The target is the REP element-mobilizing transposase RayT from Algoriphagus, possibly a single domain of it: MPQSLAKVYLHIVFSTKNRISIIQDEVRPLAQAYFVQVGANLGSFTEEIFMMPDHIHWLCTLPRTITIADLVKNVKISSSIKYKELIHRDFEWQKGYGAFSVSQSKLETVKSISKTSWRIIKN

The starting binder is a nanobody of 125 residues: QVQLVESGGGSVQAGGSLRLSCAASGRTDSIDFVAWFRQAPGKERENVAVILSKSGQPYYAESVKGRFTISRDNAKNTVYLQMNSLKPEDTAVYYCAALVNKDGSPNFRNLIMYWGQGTQVTVSS

The site centres on a helical stretch of the target from P29 to N41. Around it lie a second helical stretch from S78 to E85, the loop residue E26, a loop and strand from F45 to I49, and W118. Numbering is sequential along each chain and follows no antibody scheme. Every structure and outcome here is computed, and none is measured. Each candidate is compared with the parent sequence, the best design up to that point. The first parent is the starting nanobody, which has no reliably predicted position on the target.

The first candidate changes L to V at position 99 and P to T at position 106, both in CDR3. Neither original residue can be assigned contacts. Carrying these mutations, the binder is predicted to interact with the target more weakly than the parent does. It still finds no settled position, so the structure offers no explanation, and both mutations are dropped.

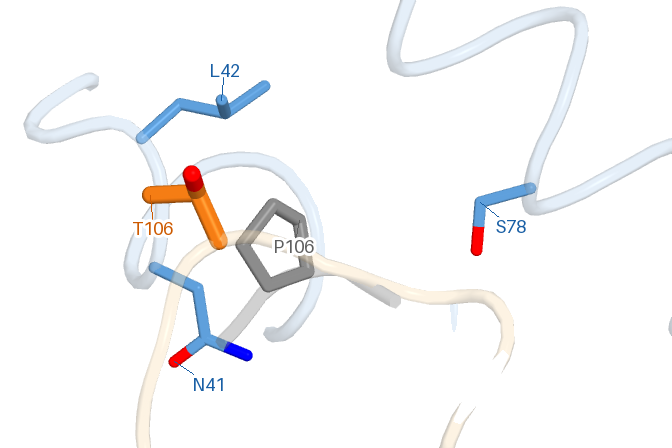
P to T at position 106 is shown near target N41, L42 and S78, with the old side chain gray, the new one orange and target residues blue. These views use one predicted model apiece and draw its polar contacts as dashes; a bond that most other predictions lack is treated as absent in the text.

The next mutation is F to I at position 33, in CDR1, where the contacts are likewise undefined. In this variant, the modelled interaction is greatly strengthened. The binder now docks convincingly, with its I33 against target A33 and Y34. A compact, branched side chain probably fits this helix face better than a phenyl ring. This candidate becomes the parent sequence.

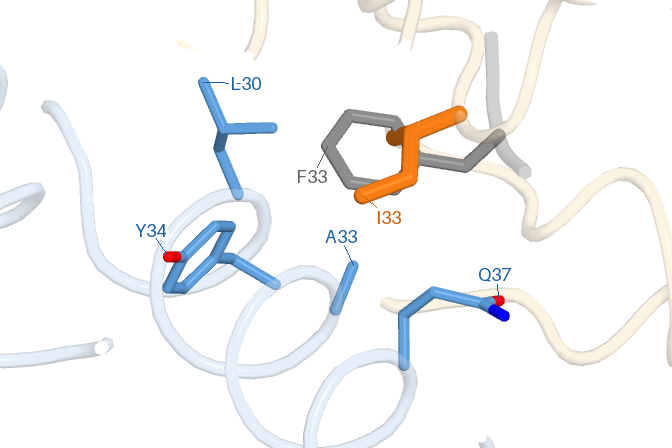
F to I at position 33 is shown with target L30, A33, Y34 and Q37.

In CDR3, N107 makes a backbone hydrogen bond with target S78. After N to L at position 107, predicted binding is essentially unchanged. The bond survives and leucine reaches target L42 and N74, while binder F108 comes away from target N41. The gain and loss may cancel, and the parent stays.

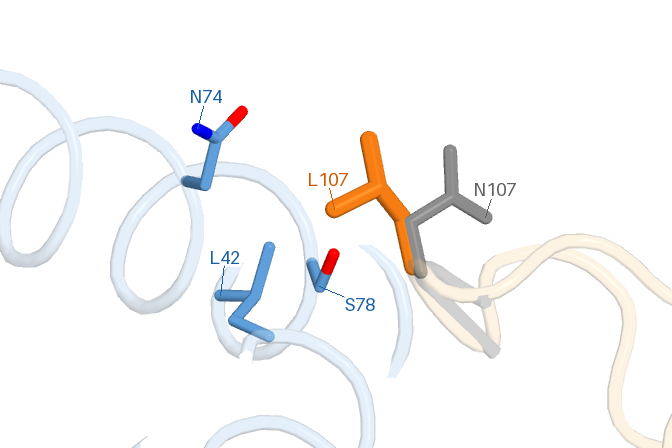
N to L at position 107 is shown with target L42, N74 and S78.

Nearby, binder S105 only grazes target N41. If the binder undergoes S to T at position 105, its complex is expected to form about as readily. Threonine makes no lasting contact, which suggests a peripheral position. A new hydrogen bond from binder R109 to target S78 brings no evident benefit, and the mutation is not kept.

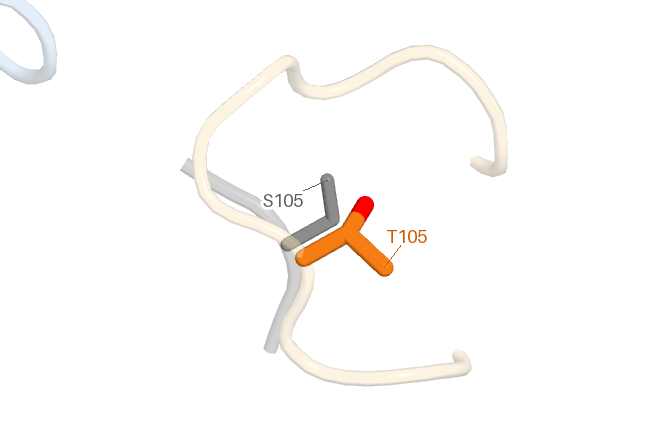
S to T at position 105 is shown, with no target residue near enough to draw.

Another CDR3 candidate changes R to Y at position 109, where arginine rests against target S78 and I81. Once this mutation is introduced, the nanobody becomes a tighter binder in the prediction. Y109 lies against target Y34, Q37, V38 and N41 and makes a backbone hydrogen bond with Y34. Binder F108 gives up its contacts with Y34 and moves onto target I81, while binder N107 loses its bond to S78. A neutral aromatic ring plausibly suits this uncharged surface better than arginine. Y109 joins I33 in the parent sequence.

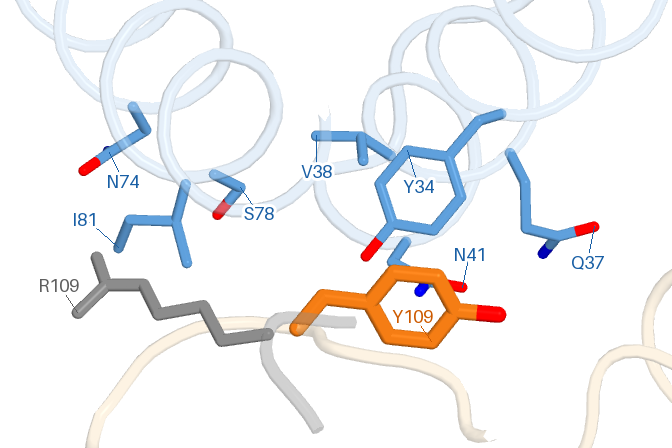
R to Y at position 109 is shown with target Y34, Q37, V38, N41, S78 and I81.

In CDR2, Y59 covers target P29, A33, V36 and I49. Carrying Y to H at position 59, the binder forms a computed interaction far weaker than the parent's. Histidine keeps P29 and A33 and touches Q32, but no longer reaches V36 or I49. Its smaller, more polar ring seems a poor cover for this hydrophobic patch, so tyrosine stays.

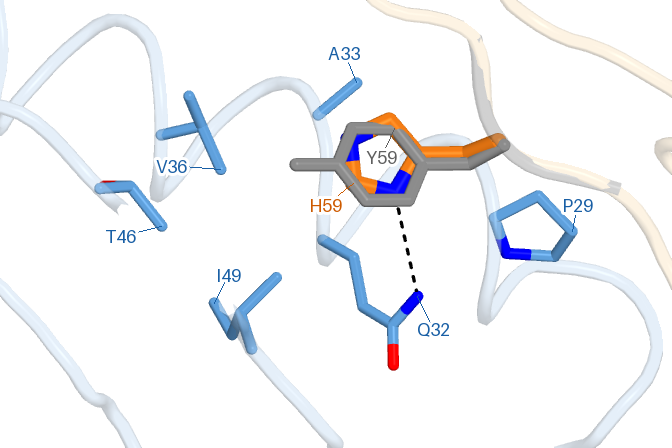
Y to H at position 59 is shown with target P29, Q32, A33, V36 and I49.

Also in CDR2, V50 sits against target P29, L30 and A33. In the variant with V to W at position 50, the predicted interaction is severely weakened. The binder no longer has a dependable placement, most likely because an indole cannot fit where valine meets the helix so closely. Valine is retained.

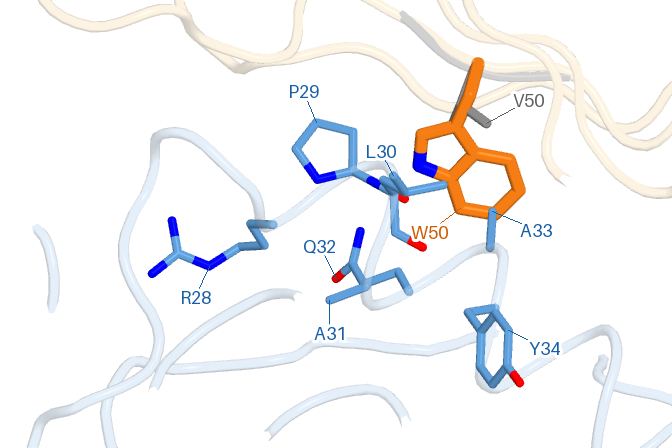
V to W at position 50 is shown with the variant laid onto the parent's pose, near target P29, L30 and A33.

The next candidate changes F to W at position 108, the CDR3 residue touching target I81. Modelled binding after this mutation is reduced. The binder shifts, and W108 lands on target Y34, Q37 and V38, while binder I33 and Y109 both lose hold of Y34. New contacts form elsewhere, including a backbone hydrogen bond from binder P106 to target N41, but the larger ring appears to displace better-placed neighbours. The parent stands.

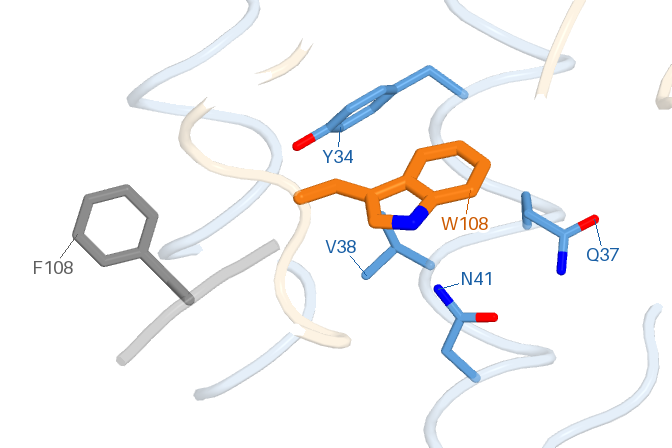
F to W at position 108 is shown with the parent laid onto the new pose, near target Y34, Q37, V38 and N41.

Two CDR3 mutations come together next: L to I at position 99 and Y to R at position 109. L99 touches target L30 and Y34, and Y109 spans Y34, Q37, V38 and N41. With both, the complex is expected to form much less readily. The binder shifts, I99 keeps only L30, and R109 merely brushes target I81. Binder F108 returns to Y34, and binder L111 trades its backbone bond to target K82 for packing. Undoing the earlier gain at 109 probably contributes, but the share of I99 is unknown. Neither is kept.

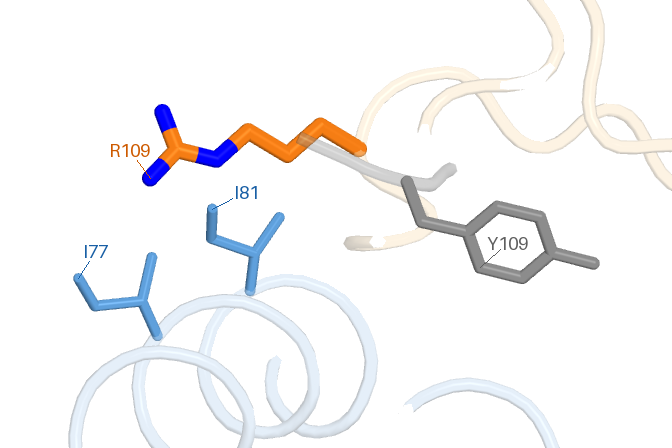
Y to R at position 109 is shown with the parent laid onto the new pose, near target I77 and I81.

Another pair is Y to W at position 59, over target P29, A33, V36 and I49, and N to G at position 110, a CDR3 residue in faint contact with target Y34, K82 and E85. Once both are introduced, the nanobody becomes a weaker predicted binder. W59 keeps tyrosine's contacts and adds Q32, while G110 makes no stable contact. Binder F108 leaves I81, and binder Y109 loses its backbone bond to Y34. Glycine may loosen the loop, or tryptophan may nudge the binder; the pair cannot separate these effects. The parent is unchanged.

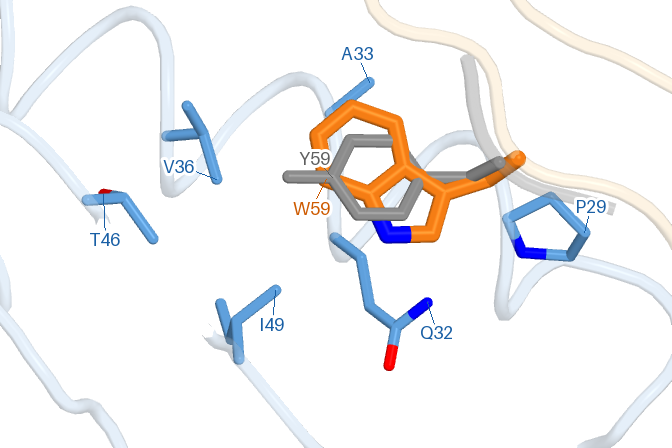
Y to W at position 59 is shown with target P29, Q32, A33, V36 and I49.

K102, in CDR3, has no persistent contact with the target. Carrying K to L at position 102, the binder forms a modelled interaction that roughly matches the parent's. Leucine finds no partner either, and binder F108 slips off target I81 at no apparent cost. This position seems to lie outside the interface, and lysine stays.

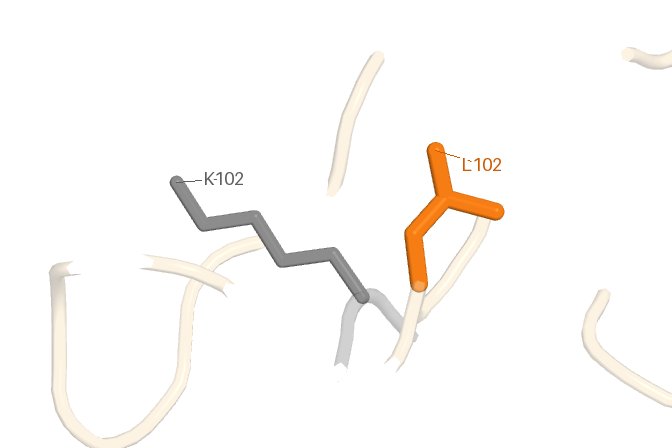
K to L at position 102 is shown, with no target residue within drawing range.

A single mutation follows, L to Y at position 99, where leucine bridges target L30 and Y34. In this variant, the computed interaction is greatly weakened. Tyrosine touches only L30. Binder L111 loses its backbone bond to target K82, although binder N107 regains one to S78. Since isoleucine also missed Y34, leucine's particular shape may be what lets it reach both residues. L99 remains.

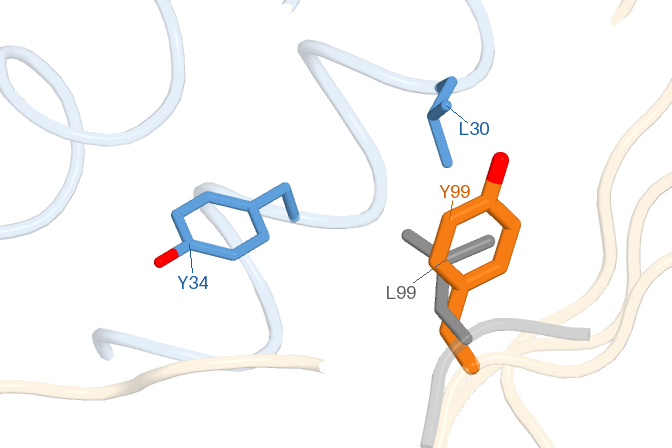
L to Y at position 99 is shown with target L30 and Y34.

Back in CDR2, L52 lies on target A33, V36 and Q37. After L to D at position 52, predicted binding is sharply reduced. The binder loses its defined position, probably because a carboxylate is costly to bury against alanine and valine. The mutation is discarded.

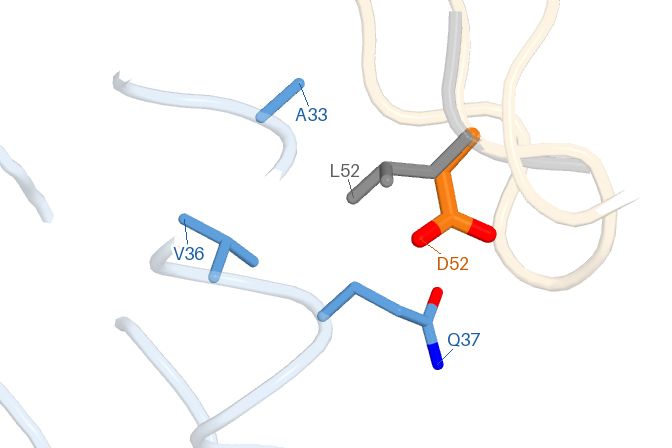
L to D at position 52 is shown with the variant laid onto the parent's pose, near target A33, V36 and Q37.

The same leucine, with the same contacts, is next changed from L to Y at position 52. With this mutation, the complex is expected to form far less readily. Again no trustworthy placement emerges. Tyrosine is uncharged but bulky, so the two substitutions suggest that this spot needs both nonpolar character and modest size. Leucine stays.

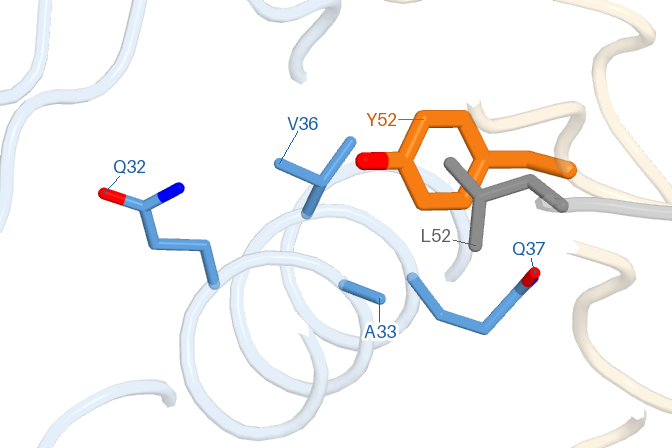
L to Y at position 52 is shown with target Q32, A33, V36 and Q37.

The next mutation is Y to F at position 109, removing the hydroxyl from the ring that meets target Y34, Q37, V38 and N41. Once it is introduced, the binder is predicted to be neither appreciably tighter nor weaker. F109 keeps the backbone bond to Y34 but not the steady packing, and binder E44 is no longer close to the like-charged target E26. The hydroxyl looks dispensable, and the ring may matter mainly by setting the loop's backbone. The parent keeps tyrosine.

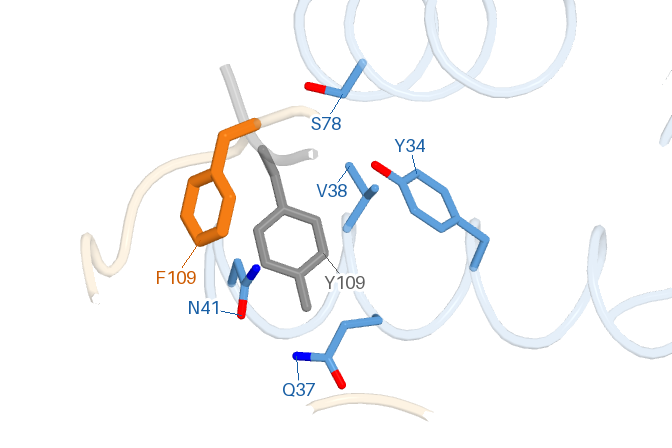
Y to F at position 109 is shown with target Y34, Q37, V38, N41 and S78.

A CDR2 candidate combines Q to R at position 57 with Y to F at position 59. Q57 has no regular target partner, while Y59 covers target P29, A33, V36 and I49. Carrying both, the binder forms a stronger predicted interaction than the parent does. R57 hydrogen-bonds to the backbone of target T46 and E47. F59 keeps P29, A33 and V36, adds Q32 and lets go of I49. Arginine's reach and a fully nonpolar ring are both plausible benefits, but neither is tested alone. Both enter the parent sequence.

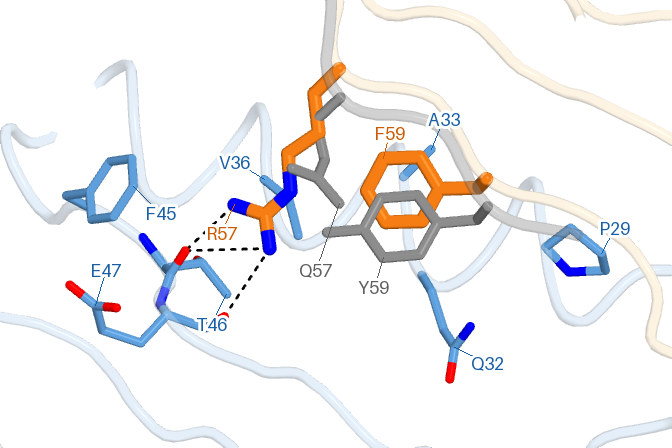
Q to R at position 57 and Y to F at position 59 are shown with target P29, Q32, A33, V36, T46 and E47.

In CDR3, F to Y at position 108 is paired with L to P at position 111. F108 touches target I81, while L111 rests on target Y34 and makes backbone hydrogen bonds with Y34 and K82. In this variant, the modelled interaction is preserved. Y108 touches S78 as well as I81. P111 packs against Y34 and K82 and keeps the bond to K82, but loses the one to Y34, as fits a residue without an amide hydrogen. Binder Y109 and N110 gain hydrogen bonds to target S78 and K82 respectively, and binder D32 meets target Q37, but binder L99 leaves Y34. These changes seem to balance, and the parent stays.

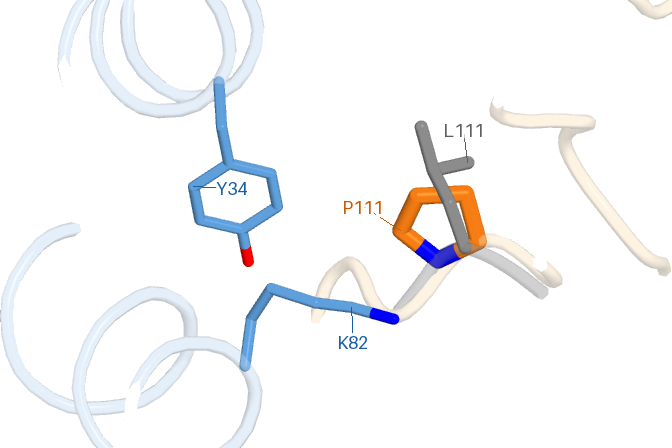
L to P at position 111 is shown with target Y34 and K82.

The best design overall carries I33, R57, F59 and Y109. It has a confidently modelled interface and is predicted to bind far better than the starting nanobody: QVQLVESGGGSVQAGGSLRLSCAASGRTDSIDIVAWFRQAPGKERENVAVILSKSGRPFYAESVKGRFTISRDNAKNTVYLQMNSLKPEDTAVYYCAALVNKDGSPNFYNLIMYWGQGTQVTVSS

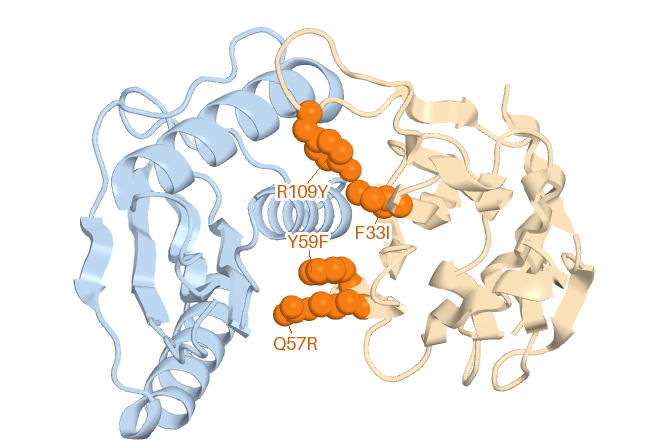
The whole final complex is shown with the target pale blue, the binder pale orange and the side chains that differ from the start as orange spheres.

For this target, the predictions favor close-fitting nonpolar side chains along the helix face formed by P29, L30, A33, Y34 and V36. On the binder, that means isoleucine at 33, valine at 50, and leucine at 52 and 99. Aromatic rings at these positions all fare much worse, as does aspartate at 52. Rings are favored elsewhere: tyrosine or phenylalanine at 109, with a backbone bond to target Y34, and a six-membered ring at 59 that reaches target V36. The best design pairs F59 with R57, which bonds to the target backbone at T46 and E47. The predictions argue against histidine at 59, tryptophan at 108 and arginine at 109, while the mutations tried at 102, 105 and 107 make little difference.

The binder's framework also takes part, though it is never varied. Its F37 touches target L30, its E46 touches target E26, its N47 bonds to the backbone of target E26 and L30, and its E62 bonds to target W118. Binder E44 remains near target E26, and candidates that lose this like-charge pairing show no predicted gain. Overall, the predictions favor a snug fit on the central helix and a CDR3 backbone held against target Y34 and K82 over extra bulk or extra peripheral contacts.